User: The target is a thioredoxin family protein from Haladaptataceae.

Target sequence: MTEILQFSTPSCGQCPQQAEILQSLAADRPDVQFEKIDATEATAKANEYGVRSVPSTIVLDDDGTVISKFDGLTQANAIENVL

Starting minibinder sequence: NNHGYSSPGDKKYIKKIIKLFEEIAKLLEKDPKAFDEAQKIMDKIFDLAEKIGASKLLKKEYKKMLKKHPGLSEFTKKYLGWAFSVAVNIIENQ

Here is the predicted structure of the unmutated complex.
């Protein structure tokens, strides 16, 4: 099961667009889970992945190992290339 | 390394970091959607944090700063909290 984590904040203007991209991507892929995380609420988790800005997208493999980290609004094709 | 001991040079950098946290607070209280500008200030904080050897004084000064600004919105306090958490992590994981 591949996991995609999106770090966001409530004020983040590009975060809704990123979430729509990731939701759509995960909907087409039964082996992909998508979770949105508020960096200001989950600061320990944000630090675990070195998240210093939002949106940030973290792609994890089956073992929880980071495959890729994307900073800023990231289009579906860039994320699909690492899946 | 001496994560529990501040040097005299750390004090100078921590003073600058506290001023930058106050700039973020002022910015976000005026415009909660000014996150691009807030991010630029956060990046300056992170660069300064890389020059600090111990986090204890920063933690003390940050808490003191929050007490000086009791009227900050919950949103601004949470945003500052995230930035502070990253700065501490930078110092402690050098």
């Amino acid at each position: 099961m591949t996991e995609i984590l999106q770090f966001s904040t409530p004020s983040c203007g590009q975060c809704p667009q990123q979430a729509e991209i990731l939701q759509s991507l995960a909907a087409d892929r039964p082996d992909v889970q998508f979770e949105k995380i508020d960096a200001t609420e989950a600061t320990a988790k944000a630090n675990e992945y070195g998240v210093r800005s939002v949106p940030s997208t973290i792609v994890l493999d089956d073992d929880g190992t980071v495959i890729s980290k994307f900073d800023g609004l990231t289009q579906a094709n860039a994320i699909e290339n690492v899946l | 390394n001496n994560h529990g001991y501040s040097s005299p040079g750390d004090k100078k950098y921590i003073k600058k970091i506290i001023k930058l946290f106050e700039e973020i607070a002022k910015l976000l209280e005026k415009d909660p959607k000014a996150f691009d500008e807030a991010q630029k200030i956060m990046d300056k904080i992170f660069d300064l944090a890389e020059k600090i050897g111990a986090s204890k004084l920063l933690k003390k000064e940050y808490k003191k700063m929050l007490k000086k600004h009791p009227g900050l919105s919950e949103f601004t306090k949470k945003y500052l909290g995230w930035a502070f958490s990253v700065a501490v992590n930078i110092i402690e994981n050098q």

Reply: Every structure and binding outcome discussed here is a computed prediction, not a measurement.

User: Weaker or stronger: the binder with Q39Y and K78N?

Reply: Much weaker, by prediction. In the starting binder, Q39 hydrogen-bonds to the backbone of target R52 and rests against S53, while binder K78 forms a salt bridge with target E41. Lost charge pairing and added bulk could both hurt, but the variant cannot be placed reliably on the target. The starting design stays.

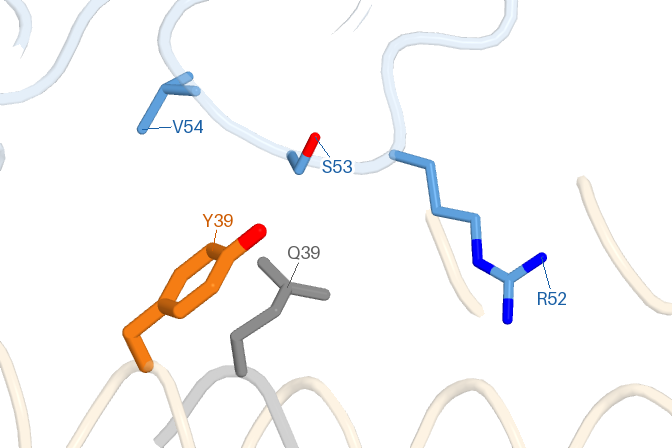
Q39Y is shown with the old side chain in gray, the new one in orange, and target R52, S53 and V54 in blue. Only one of the repeated predictions is pictured each time, with dashes for its possible hydrogen bonds; a bond that most other predictions lack is treated as absent in the text.

User: Does binding survive F35E and W82N intact?

Reply: No, it is predicted to weaken sharply, with no dependable binding position. Binder F35 covers target C12 and G13, and binder W82 lies across target T9, A39, T40, T43 and R52 through V54. Smaller polar side chains probably cannot replace that aromatic packing. Neither change is kept.

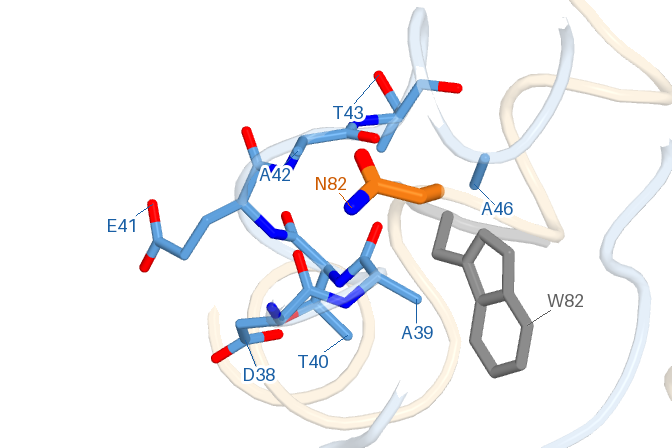
W82N is overlaid on the earlier design's pose, near target A39, T40 and T43.

User: Would K78H with I90D be expected to raise or lower binding?

Reply: Lower it greatly, most likely, so both are dropped. Histidine is a shorter, mostly neutral substitute for the lysine paired with target E41, and aspartate replaces an isoleucine lying against target R52. An acid might seem to suit arginine, but the modelled complex is too uncertain to show any pairing.

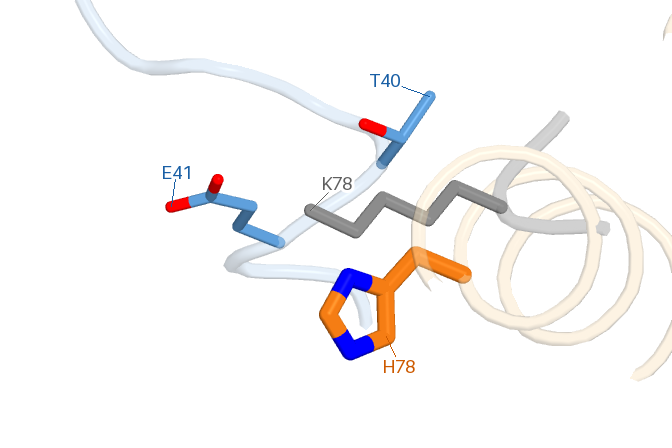
K78H appears beside target T40 and E41.

User: Does the variant with K78G and W82I retain less affinity than the starting design?

Reply: Yes, far less is predicted, and the starting design stands. The new contacts are uncertain, but glycine cannot form the salt bridge to target E41 and may loosen the binder's fourth helix, while isoleucine offers much less packing surface than tryptophan.

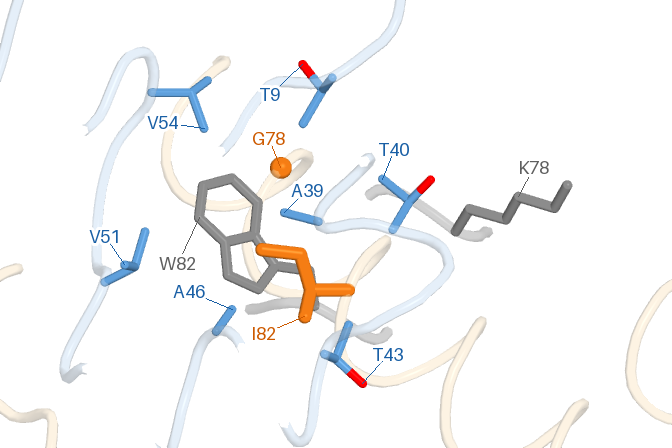
W82I and K78G are shown with target T9, A39, T40 and T43.

User: Weaker or stronger: the binder with Y79E and W82F?

Reply: Stronger, in the prediction, making this the best design so far. Binder Y79 only grazes target T40, whereas E79 hydrogen-bonds to target T9 and S11, including the S11 backbone. Binder F82 keeps target T9, A39, T40 and R52 but gives up the tryptophan's other contacts, and binder K78 loses its packing against target E41. The new hydrogen bonds plausibly outweigh those losses, though the changes are not separated.

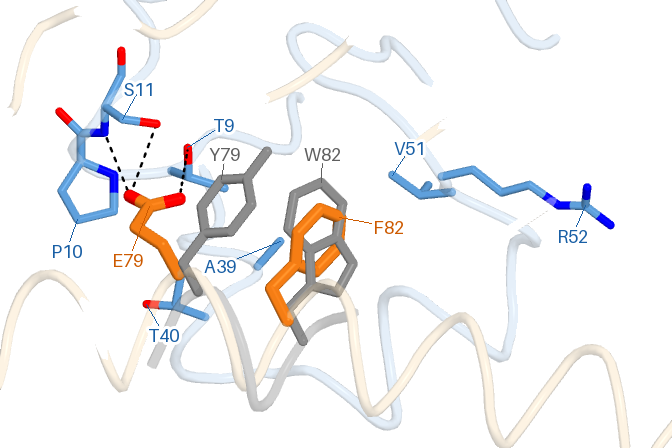
W82F and Y79E are shown with target T9, S11, A39, T40 and R52.

User: Does that design's binding survive F35G and A54S intact?

Reply: Yes, and predicted binding improves greatly. Binder F35 lies against target S11, C12 and G13, while G35 makes a backbone-to-backbone hydrogen bond with S11. Removing the ring may let the main chains approach. Binder position 54 is in a loop with no lasting target contact either way, though an indirect effect is possible. Both changes join Y79E and W82F in the best design so far.

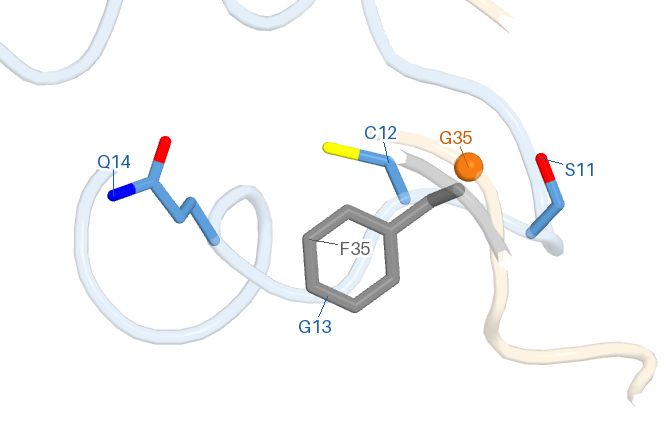
F35G appears beside target S11, C12, G13 and Q14.

User: Relative to the best design so far, would E79Y and F82W raise or lower binding?

Reply: Lower it, according to the prediction, so the reversals are dropped. Tryptophan spreads over more of the target, but tyrosine trades the hydrogen bonds to target T9 and S11 for packing against T40, and binder S85 stops resting on target T43. Broader coverage apparently does not make up for those losses.

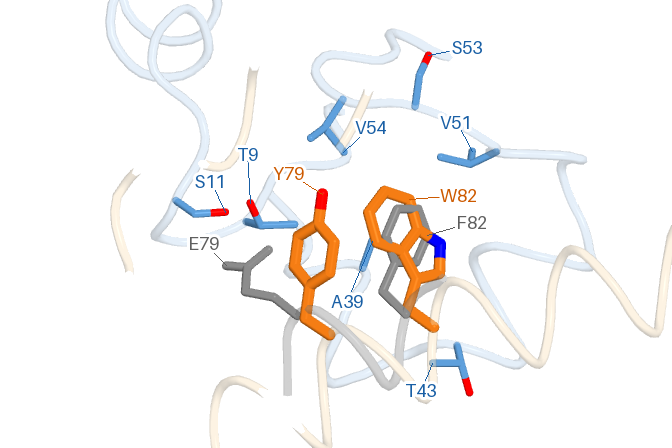
F82W and E79Y are shown with target T9, S11, A39, T43 and V54.

User: Does the variant with K78A and S85D retain less affinity?

Reply: Yes, it is computed to retain less and is set aside. Binder A78 loses the salt bridge to target E41 and merely brushes T40. Binder D85 gains a hydrogen bond to target T43 but lacks those that serine makes with N47. Either loss could be responsible.

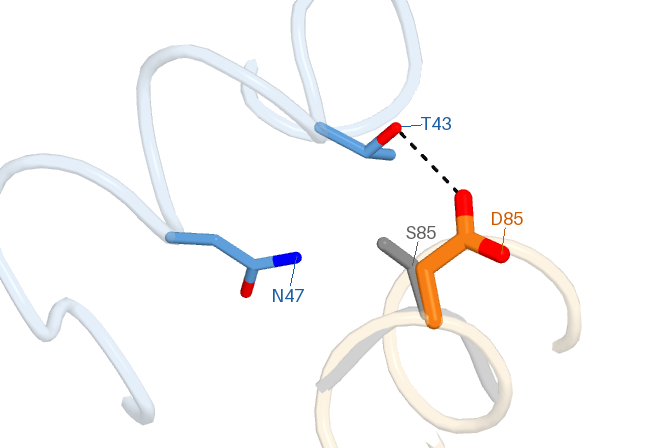
S85D appears with target T43 and N47.

User: Weaker or stronger: the binder with M42W and F46D?

Reply: Weaker, as modelled, so neither is kept. On the binder's second helix, W42 gains packing against target R52 while D46 nearly loses it. Hydrogen bonds from binder Q39 to the target R52 backbone and from binder S85 to target N47 also disappear. New contacts, from binder D36 to target G13 and Q14 and from binder F82 to target T43, seem not to compensate.

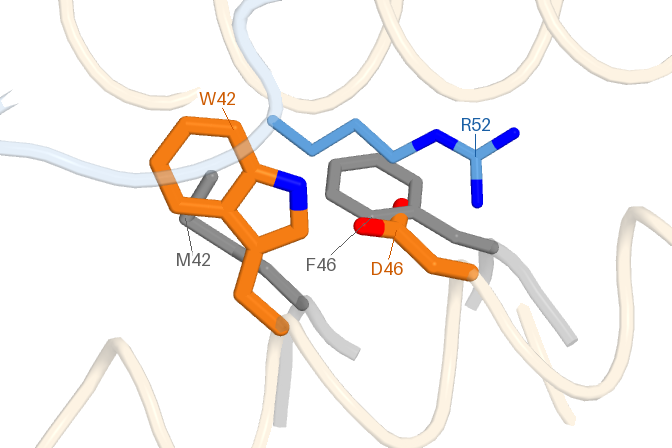
F46D and M42W are shown around target R52.

User: Does binding survive F75D and V86A intact?

Reply: Yes, essentially intact by prediction, though without a gain the best design so far stays. Binder position 75 leaves target P10 and S11, and binder position 86 leaves target R52, only skimming N47 and V51. Binder F82 picks up target V51. The lost packing may be dispensable, or offset by that new contact.

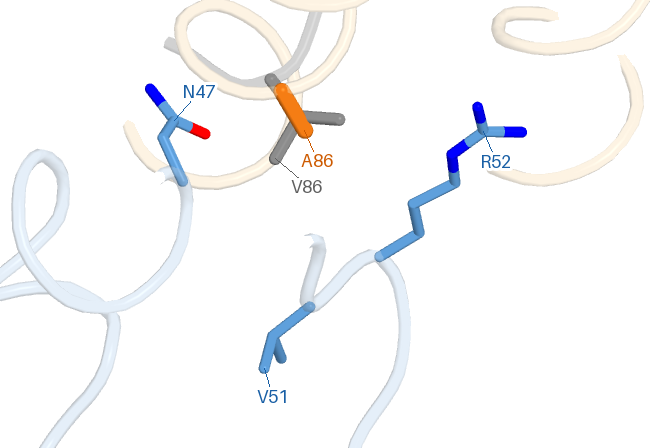
V86A appears near target N47, V51 and R52.

User: Would K33Q with F82D be expected to raise or lower binding?

Reply: Lower it steeply, most likely, and no trustworthy bound arrangement emerges. K33, in a binder loop, hardly reaches target P10 and S11, whereas binder F82 sits against target T9, A39, T40 and R52. Burying a charge in place of that ring is the likelier problem, though this step does not isolate it. Both are discarded.

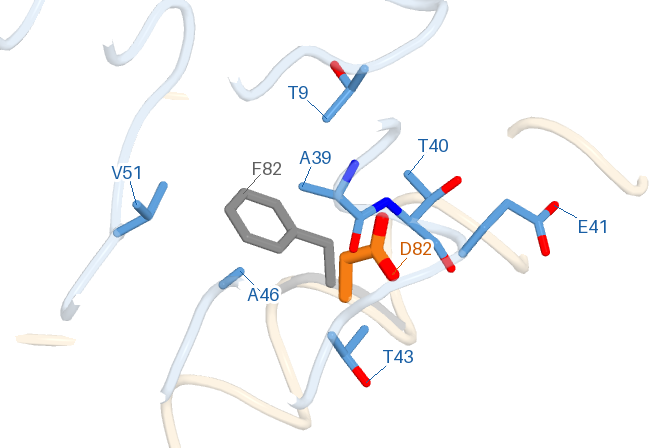
F82D is overlaid on the earlier design's pose, near target T9, A39 and T40.

User: Does the variant with F82Y and N89Y retain less affinity?

Reply: No, its predicted affinity is about the same, and it is not adopted. Binder Y82 keeps target T9, A39 and T40, and exchanges R52 packing for hydrogen bonds to the V51 and S53 backbone. Those bonds may just repay the cost of burying a hydroxyl. Binder position 89 rests against target N47 with either side chain.

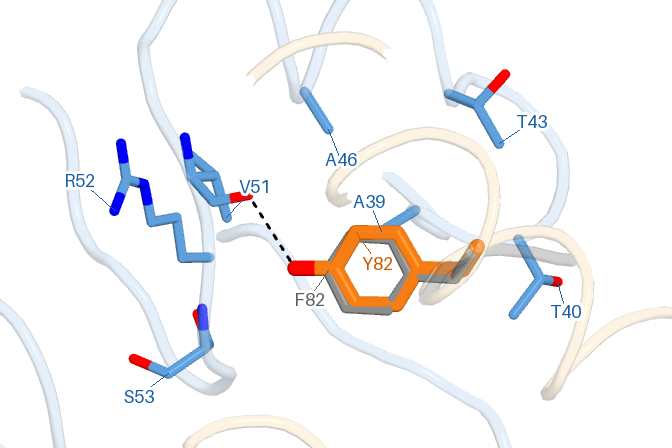
F82Y is shown with target A39, T40, V51, R52 and S53.

User: Weaker or stronger: the binder with F75M and E79I?

Reply: Weaker, by prediction, so both are dropped. Binder M75 keeps target P10 but loses S11. Binder I79 still touches target S11, but its hydrocarbon side chain cannot hydrogen-bond there or to T9, which plausibly explains the decline. Binder F82 also loses target T9, while binder K78 gains target T40.

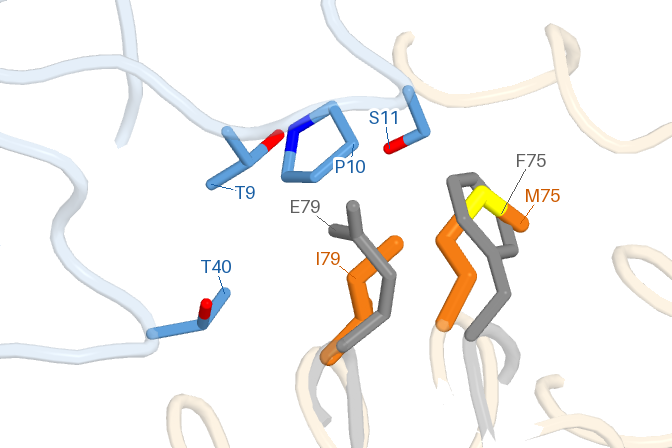
E79I and F75M appear with target T9, P10, S11 and T40.

User: Does binding survive F82Y and S85Q intact?

Reply: No, it is predicted to weaken, and neither is kept. Binder Y82 again hydrogen-bonds to the target V51 backbone, though not to S53. Binder Q85 stays against target T43 but loses serine's hydrogen bonds to N47. Since F82Y is tolerated alongside N89Y, suspicion falls on the longer side chain at 85.

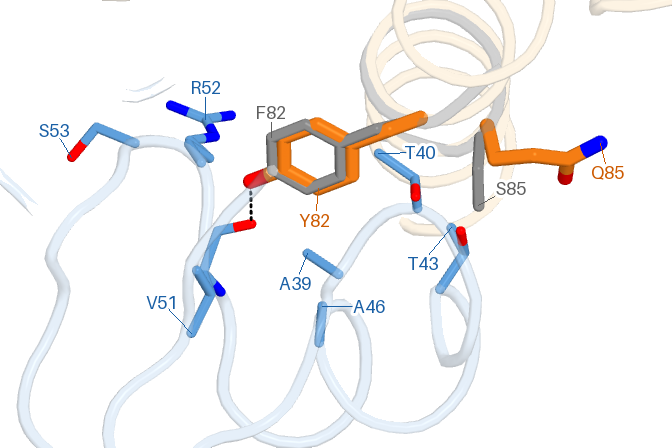
F82Y and S85Q are shown with target A39, T40, T43 and V51.

User: Would F46Y with S55K be expected to raise or lower binding?

Reply: Neither; predicted binding is about level, and the best design so far stays. Binder Y46 keeps a ring against target R52 and adds a hydrogen bond to its backbone, with no evident benefit. Position 55, on the binder's third helix, makes no persistent target contact before or after.

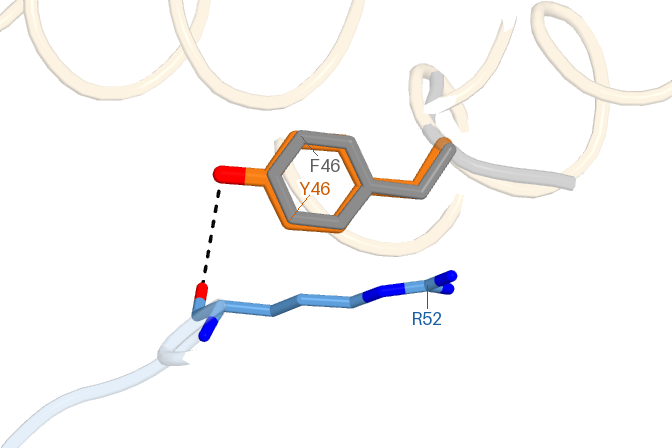
F46Y appears beside target R52.

User: Does the variant with K33A and G35Q retain less affinity?

Reply: Yes, much less in the prediction, so it is set aside. Binder position 33 remains marginal to the interface. Binder Q35 hydrogen-bonds to target S11 and touches S11, C12 and V54, but glycine's backbone-to-backbone bond is gone. A side chain here may hold the main chains apart even while making contacts of its own.

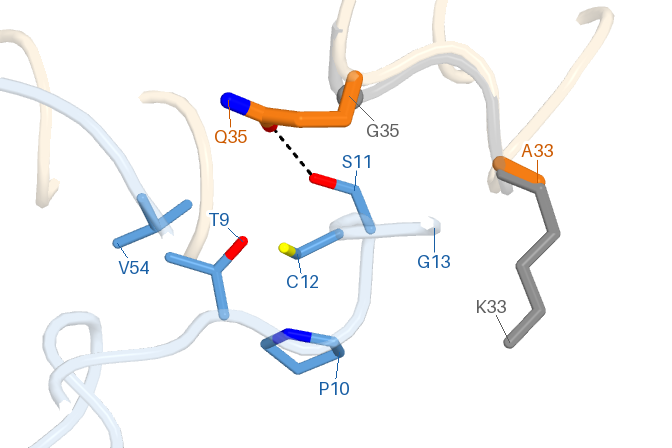
G35Q and K33A are shown with target P10, S11, C12 and V54.

User: Weaker or stronger: the binder with E79Y and V86Q?

Reply: Far weaker, as modelled, and both are dropped. Binder Y79 again rests on target T40 without the hydrogen bonds to T9 and S11. Binder Q86 bonds to the backbone of target N47 and V51, but may displace its neighbours: binder S85 loses target T43 and its backbone hydrogen bond with N47, and binder F82 loses target T9.

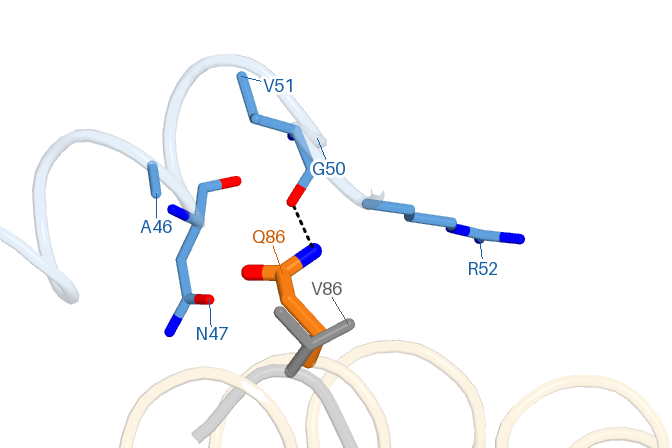
V86Q appears with target N47, V51 and R52.

User: Does binding survive E79L and F82L intact?

Reply: No, a large loss is predicted, and neither is kept. Binder L79 only skims target T9, S11 and T40, with no hydrogen bonds. Binder L82 touches target A39, T40 and T43 but misses T9 and R52. Losing the polar anchor and the aromatic ring together probably compounds the damage.

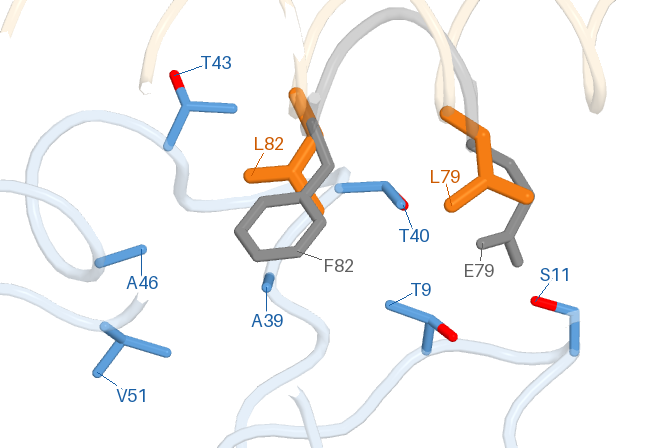
F82L and E79L are shown with target T9, S11, A39, T40 and T43.

User: Which design is best overall, and what does this target want from a binder?

Reply: The best carries F35G, A54S, Y79E and W82F. It is predicted to bind far better than the start, with a confidently modelled interface.

Final sequence: NNHGYSSPGDKKYIKKIIKLFEEIAKLLEKDPKAGDEAQKIMDKIFDLAEKIGSSKLLKKEYKKMLKKHPGLSEFTKKELGFAFSVAVNIIENQ

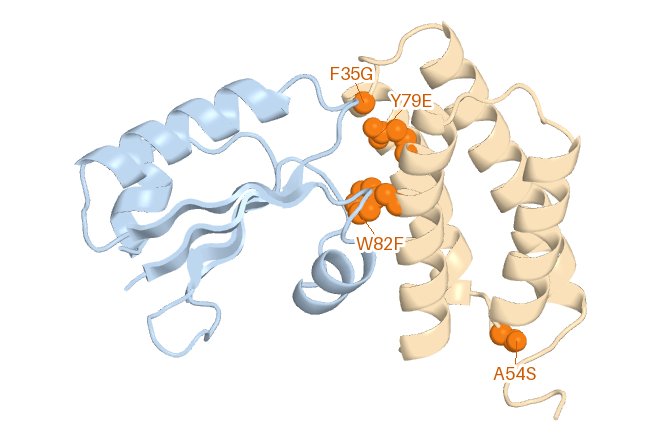
The whole final complex shows the target in pale blue, the binder in pale orange, and side chains that differ from the start as orange spheres.

The predictions favor hydrogen bonds to the target loop from T9 to S11, supplied by glutamate at binder position 79 and the backbone of glycine at 35. They also favor an aromatic ring at binder position 82 against target T9, A39 and T40: phenylalanine, with tyrosine apparently tolerated.

Around that core, binder K78 pairs with target E41, and the small binder S85 hydrogen-bonds to target N47. Target R52 is held by packing from binder F46, V86 and I90, a salt bridge from binder E50, and a hydrogen bond to its backbone from binder Q39. Binder positions 75 and 89 appear more forgiving, as does alanine at 86.

The predictions argue against giving the binder bulky residues at 35, hydrophobic ones at 79, nonaromatic ones at 82, larger ones at 85, aspartate at 46 or 90, or a replacement for lysine at 78. Because every step pairs two changes, these preferences remain inferences. Extra contacts alone are a poor guide, especially when they cost existing hydrogen bonds.